User: How does this starting minibinder sit on its target, an ester cyclase from Archangium?

Target: MDATTARQFYQDYVDTIYHERKVEELGRFFAESLVPHPALPAGLEPGLKGMKVVAASWMQAFTSMRFTVDSFVFQNDIIAPRLTISAVHSGDFMGLRASGQRVNFIAHPHYRLEHHKIAEFWDLPDVMTLLQQIGVMPAPSQSPNNRLETVADRCEPSLRAA

Starting binder: SYELDIDTMLSALSFILYQQGINLTEEQREILKNVLEQVEEEFGVEFNSAHFIEILEIAIEYLENDESAEELLEKIRELIDKYKQ

Here is the predicted structure of the unmutated complex.
């Protein structure tokens, strides 16, 4: 599979599963014997069957999902995008009560292709930002004066001109 | 406004641990819950999101180091003493 075909395959996966919410079609993109990282939760069937349950739980909890592929690397049958994911936390998720909050966070998953399907994947969403946005985690302090330091602040010495 | 109770904190912790490949068992979750509730009752306080990061760190040490529930309880007590008026 060349890089252009891999990019189209990945866009089709994102569109079908997350944007169109057709979780039942995961088998078009993932191998039956899929190996996920982290491992699926205890008690789920291995492979694609268990992955469908996990994907369904995300889709039930998060609506208005939008995956933006900000960058895309393909080499040696590995798909490695940088994603921005936005959604609304409108359902209960992993024991977290629906917050109604809009979330926006990045992810850096890796996918290994085999026989034109995803055979292994490494999930890496920014869960700390997600938890902060839904109100479970506090935002960390930025500085001793409890103020966000911006690029403008560092590049504008004249703000203290006086 | 999202009010954080012990069950919500434990759910968030379980999710973070899962992403790191650590499965928090029902028994471990119940031990953590009982310890947190005991300290709340003992000190007349309620845990909130401001305590979450330190509770997470203490919980990880408990799980990774096979600590006793007594060691866990003492660390949570020390945390509350740090924030008590």
């Amino acid at each position: 599979m060349d890089a252009t075909t891999a990019r189209q395959f990945y866009q089709d996966y994102v569109d079908t599963i997350y944007h169109e919410r057709k979780v039942e079609e995961l088998g078009r993109f993932f191998a039956e014997s899929l190996v996920p990282h982290p491992a699926l939760p205890a008690g789920l069937e291995p492979g694609l069957k268990g992955m469908k349950v996990v994907a369904a739980s995300w889709m039930q909890a998060f609506t208005s999902m939008r995956f933006t592929v900000d960058s895309f690397v393909f080499q040696n049958d590995i798909i490695a995008p940088r994603l921005t994911i936005s959604a609304v936390h409108s359902g209960d998720f992993m024991g977290l009560r629906a917050s109604g909050q809009r979330v926006n966070f990045i992810a850096h998953p890796h996918y290994r292709l085999e026989h034109h399907k995803i055979a292994e994947f490494w999930d890496l969403p920014d869960v700390m930002t997600l938890l902060q946005q839904i109100g479970v985690m506090p935002a960390p302090s930025q500085s001793p004066n409890n103020r966000l330091e911006t690029v403008a602040d560092r590049c504008e010495p004249s703000l203290r001109a006086a | 406004s999202y009010e954080l109770d012990i069950d919500t904190m434990l759910s968030a912790l379980s999710f973070i641990l899962y992403q790191q490949g650590i499965n928090l068992t029902e028994e471990q979750r119940e031990i953590l819950k009982n310890v947190l509730e005991q300290v709340e009752e003992e000190f007349g306080v309620e845990f909130n999101s401001a305590h979450f990061i330190e509770i997470l760190e203490i919980a990880i040490e408990y799980l990774e180091n096979d600590e006793s529930a007594e060691e866990l309880l003492e660390k949570i007590r020390e945390l509350i003493d740090k924030y008590k008026q």

Advisor: The binder's first helix lays Ala12, Phe15 and Ile16 against a hydrophobic patch that includes the target's Phe93, Val127, Met128 and Leu131. Binder Ser11 and Tyr18 hydrogen-bond to target loops, while Phe52 and Ile53, on the third helix, rest on target Met137. All structures and binding effects here are computed, not measured.

User: Binder Gly21 grazes target Pro38, and Phe52 lies on Met137. Is the G21E and F52V variant predicted to enhance binding?

Advisor: No, predicted binding is essentially unaltered. Glu21 meets Pro38 and Val52 touches Met137 and Pro138, but the binder shifts and Ser11 loses its hydrogen bond. Gains and losses may cancel, and the starting design stays.

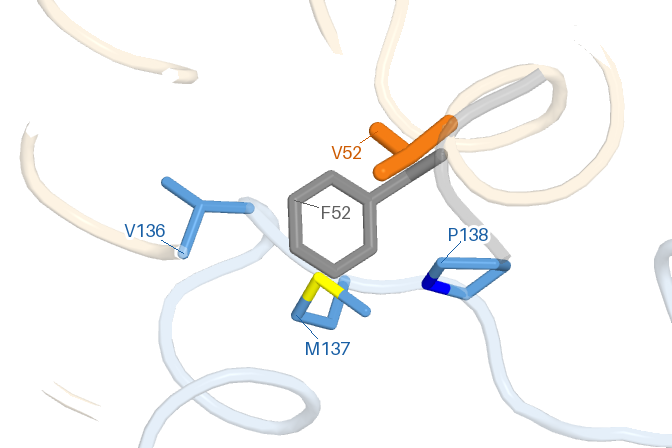
F52V by target Met137 and Pro138, with the old binder overlaid on the new pose, old side chain gray, new orange and target residues blue. The close-ups each come from a single predicted structure, whose polar contacts are dashed; the text counts only contacts that most of the models share.

User: Binder Phe15 contacts target Trp58, Phe93, Met94, Val127, Leu130 and Leu131; Asn23 brushes Ala42. Is F15W with N23I a predicted improvement or regression?

Advisor: A predicted regression, so neither is kept. Trp15 trades Leu131 for Leu96, Ile23 makes no lasting contact, and the binder moves. The larger ring may fit poorly, though either change could be responsible.

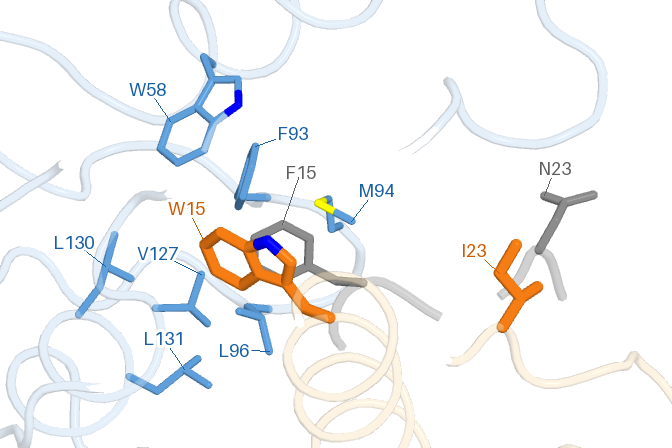
F15W and N23I, with target Trp58, Phe93, Leu96 and Val127.

User: Is N23Q alone, at that light contact with target Ala42, likely to strengthen binding?

Advisor: Yes, likely, and it becomes the best design so far. Gln23 hydrogen-bonds to the backbone of target Leu40 and Ala42 and lies against Pro41. Its extra methylene probably brings the amide within reach of that loop.

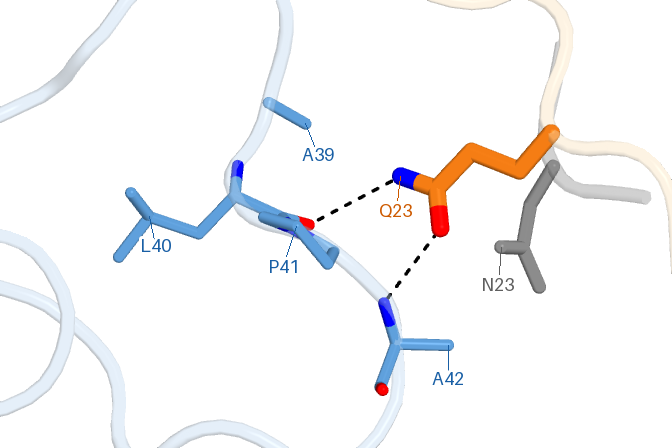
N23Q beside target Leu40, Pro41 and Ala42.

User: Binder Gln19 touches target Pro125 and Val127. Does Q19N make the binder stick better in the predictions?

Advisor: No, predicted binding stays roughly where it was, and Gln19 remains. The shorter Asn19 keeps Val127 but loses Pro125, suggesting that contact contributes little.

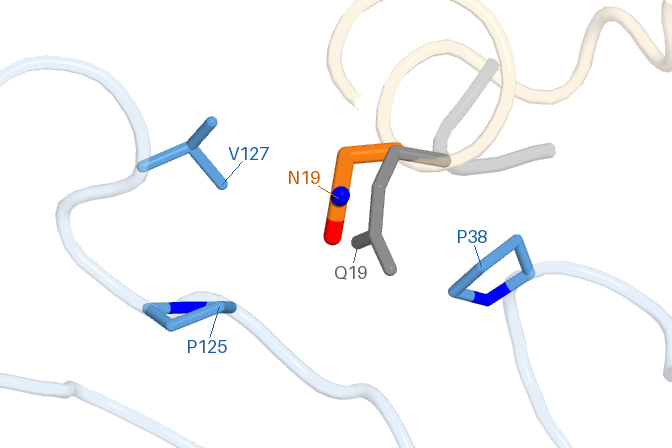
Q19N near target Pro125 and Val127.

User: Binder Thr8 skims target Leu96 and Val136. Tyr18 contacts Pro38, Pro41 and Met94 and hydrogen-bonds to Ala39's backbone. True or false: T8K with Y18V changes predicted binding very little.

Advisor: False; predicted binding deteriorates sharply, and both are dropped. Lys8 reaches Val136, but Val18 retains only Met94, and in the shifted pose Gln23 loses its hydrogen bonds. Removing the aromatic ring plausibly loosens the hold on that loop, although Lys8 may contribute.

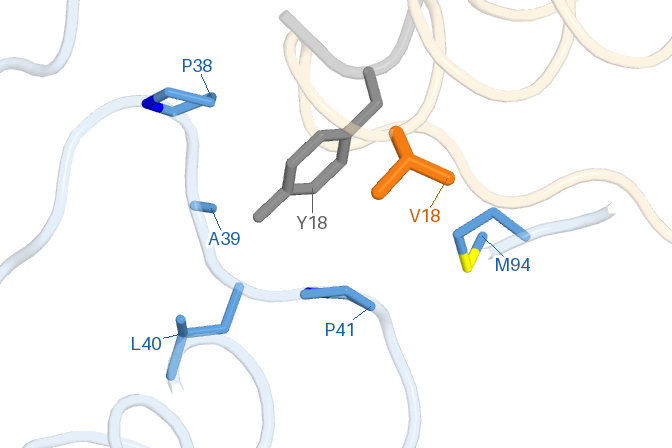
Y18V with target Pro38, Ala39, Pro41 and Met94.

User: Binder Ser11 sits against target Gly95 and Leu96, hydrogen-bonding to the Gly95 backbone, and Gly21 is just touching Pro38. Should I expect S11H with G21I to leave binding intact, or change it?

Advisor: Expect a large change for the worse, so neither is kept. No reliable pose emerges, leaving no new contacts to read. Histidine may be too bulky so near the target backbone, but Ile21 could also interfere.

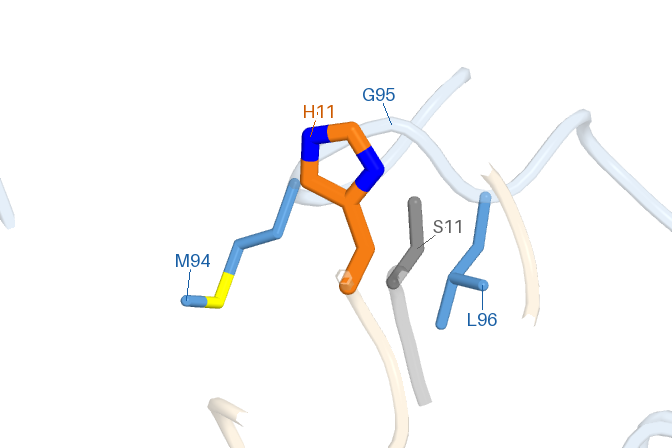
S11H beside target Met94, Gly95 and Leu96.

User: Binder Thr8 lightly meets target Leu96 and Val136, while Ala50 has no stable contact. Is T8S with A50E predicted to enhance binding?

Advisor: No, computed binding is about the same, and neither carries forward. Ser8 only brushes Gly95 and Leu96, and Glu50 finds no steady partner, so both seem peripheral here.

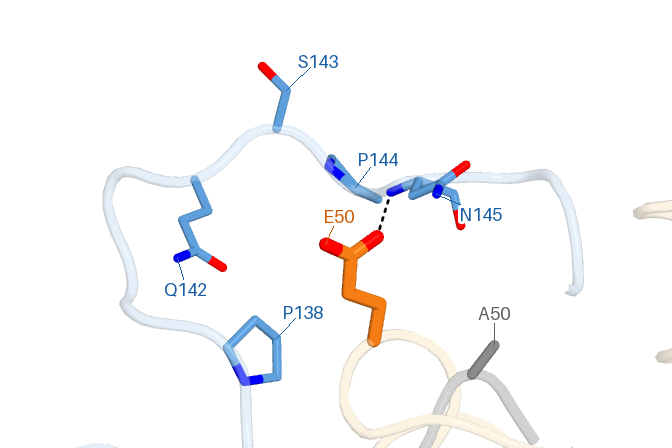
A50E with target Pro138 and the stretch from Gln142 to Asn145.

User: Binder Phe15 occupies the hydrophobic patch, and Ser49 touches target Pro138. Is F15H with S49A a predicted improvement or regression over the best design so far?

Advisor: A large predicted regression, with no trustworthy pose, and both are discarded. A polar imidazole probably suits those oily surroundings poorly, though Ala49's share is unknown.

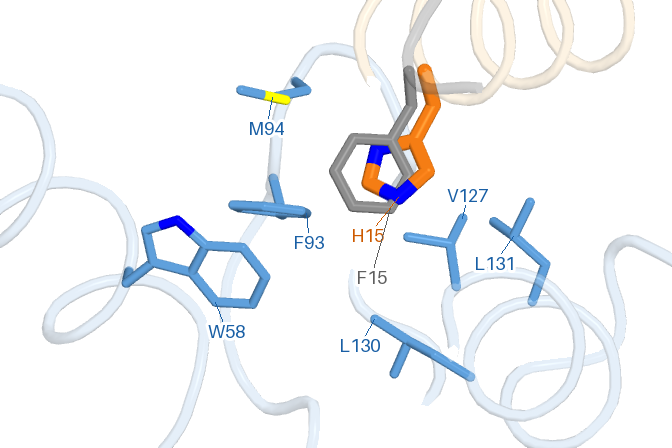
F15H overlaid on the earlier design's pose, near target Trp58, Phe93 and Val127.

User: Is S11V alone, replacing the serine against target Gly95 and Leu96, likely to strengthen binding?

Advisor: No, it probably weakens it greatly, and Ser11 stays. The complex has no dependable pose. Valine is branched and lacks a hydroxyl; taken with the histidine variant, this suggests the spot needs something small and polar.

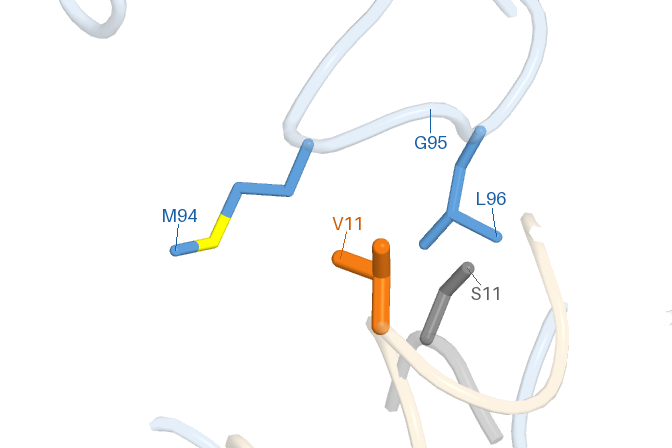
S11V beside target Met94, Gly95 and Leu96.

User: Binder Phe15 spans the patch from target Trp58 to Leu131, and Glu57 makes no steady contact. Do F15L and E57P together make the modelled binder stick better?

Advisor: Yes, predicted binding improves, and both join Gln23 in the best design so far. Leu15 touches just Phe93 and Val127, and Pro57 has no regular partner. The binder resettles, with Tyr2 meeting target Ser99 and hydrogen-bonding to Arg97's backbone. A smaller hydrophobic residue may permit this seating, but proline could also reshape the third helix.

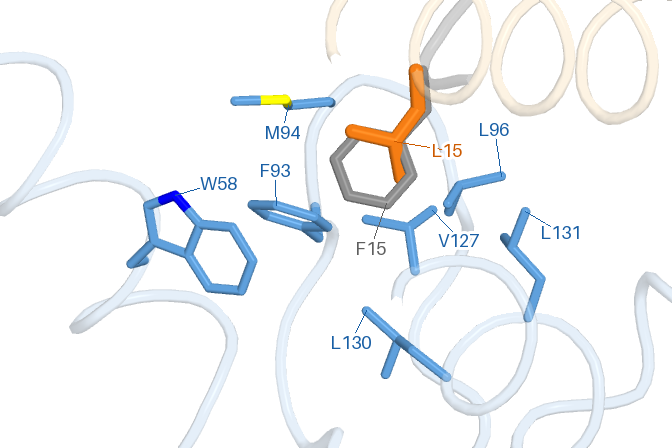
F15L among target Trp58, Phe93, Val127 and Leu131.

User: Binder Glu3 grazes target Arg97, and Ser49 now lies on Met137 and Pro138. True or false: E3D with S49T changes predicted binding very little.

Advisor: False; predicted binding deteriorates, so both are left behind. Asp3 loses touch, while Thr49 adds Val136. Binder Asp5 gains a salt bridge to Arg97 as Tyr2 lets go of Arg97 and Ser99. These contacts don't clearly explain the decline.

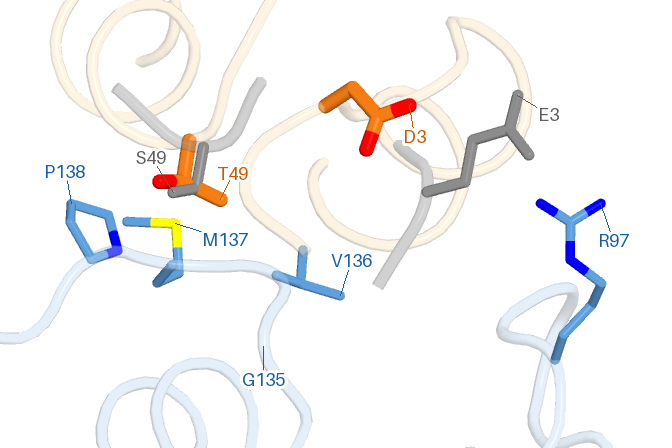
S49T and E3D, with target Arg97, Val136, Met137 and Pro138.

User: Binder Gln19 now hydrogen-bonds to target Pro125's backbone and touches Val127; Ile53 rests on Met137 and Pro138. Should I expect Q19N with I53H to leave binding intact, or change it?

Advisor: Expect it to stay intact, with neither change adopted. Asn19 and His53 keep the same partners, which suggests both positions have some latitude.

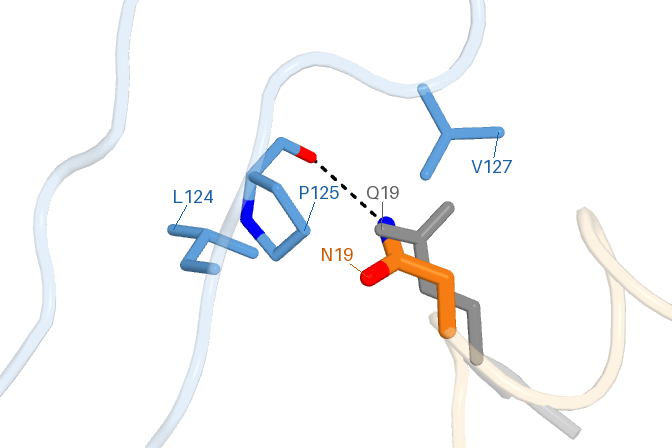
Q19N near target Leu124, Pro125 and Val127.

User: Binder Thr8 has only glancing contact with target Gly95, Leu96, Arg97 and Val136. Is T8E predicted to enhance binding?

Advisor: No, it reduces predicted binding, and Thr8 stays. Glu8 forms a salt bridge with Arg97 and hydrogen-bonds to its backbone, but Tyr2 loses its own bond there and its Ser99 contact. An exposed charge pair may not repay that loss and the cost of shedding water.

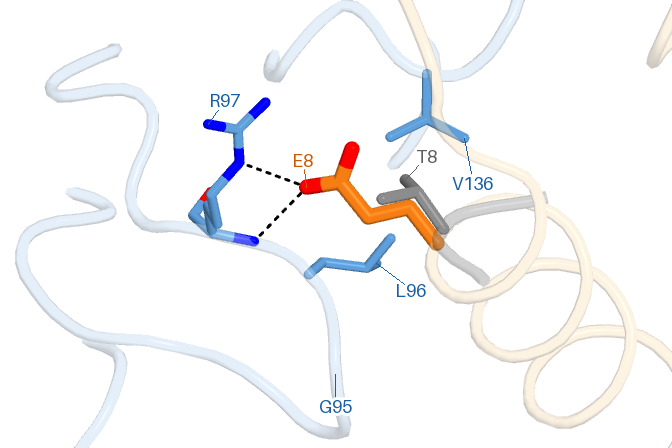
T8E with target Gly95, Leu96, Arg97 and Val136.

User: Binder Ser49 contacts target Met137 and Pro138, and Ala50 has no steady partner. Is S49P with A50E a predicted improvement or regression?

Advisor: A predicted improvement, and both enter the best design so far. Pro49 covers Val136, Met137 and Pro138, while Glu50 just grazes Pro138. Binder Asp5 again takes over Arg97 from Tyr2. Threonine reached the same residues in a poorer variant, so proline's rigid, nonpolar ring may matter, though Glu50 could share the credit.

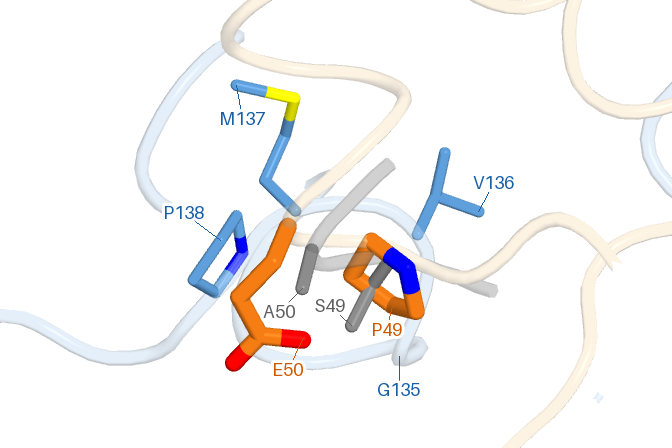
S49P and A50E beside target Val136, Met137 and Pro138.

User: Binder Tyr18 lies across target Pro38, Ala39 and Pro41, hydrogen-bonding to Ala39's backbone, and Glu50 brushes Pro138. Is Y18S with E50M likely to strengthen binding?

Advisor: No, it probably weakens it severely, and neither is retained. Met50 settles on Pro138, but Ser18 hardly reaches Pro38, the pose moves, and Gln23 loses its hold. The echo of the Val18 variant suggests that tyrosine's ring anchors this loop.

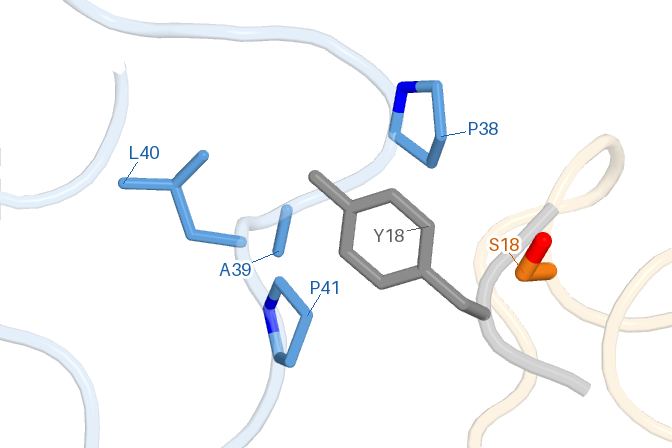
Y18S with target Pro38, Ala39, Leu40 and Pro41.

User: Binder Gln19 currently touches target Val127, and Glu78 has no lasting contact. Does Q19N with E78K make the binder stick better in the predictions?

Advisor: No, predicted binding hardly moves, and neither is kept. Asn19 touches Val127 and Pro125, hydrogen-bonding to the latter's backbone, while Lys78 finds no partner. Either amide seems adequate at position 19.

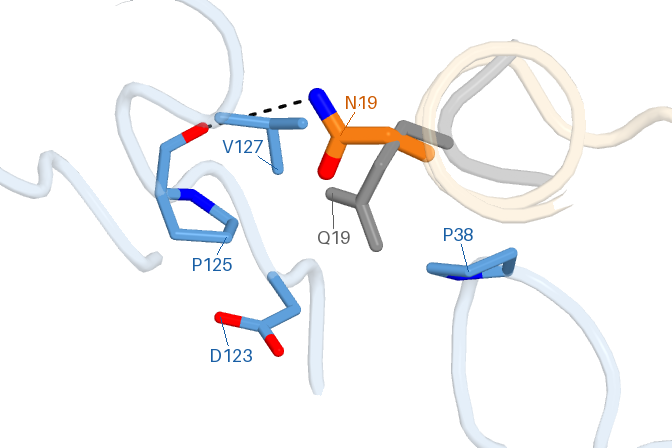
Q19N near target Pro125 and Val127.

User: Which design is best overall, and what does this target want?

Advisor: The best carries F15L, N23Q, S49P, A50E and E57P. It is predicted to bind far better than the start, with a confidently modelled interface.

Final binder: SYELDIDTMLSALSLILYQQGIQLTEEQREILKNVLEQVEEEFGVEFNPEHFIEILPIAIEYLENDESAEELLEKIRELIDKYKQ

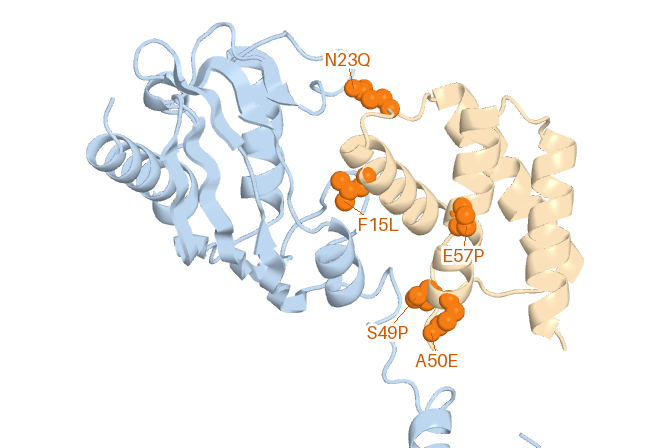
The final complex, target pale blue and binder pale orange, with side chains that differ from the start as orange spheres.

The predictions favor gripping the target's Pro38 to Ala42 loop with tyrosine at binder position 18 and glutamine at 23, combining ring packing with hydrogen bonds to the backbone. They favor serine at 11, against target Gly95, and modest hydrophobic side chains at 12, 15 and 16 for the patch around Phe93, Val127 and Leu131. Binder Pro49, Phe52, Ile53 and Leu56 cover the target's Val136 to Pro138 stretch. Positions 19 and 53 appear more forgiving.

The predictions argue against larger residues at 11, small ones at 18, glutamate at 8, and tryptophan or histidine at 15, although the evidence at 15 and 18 comes only from paired changes.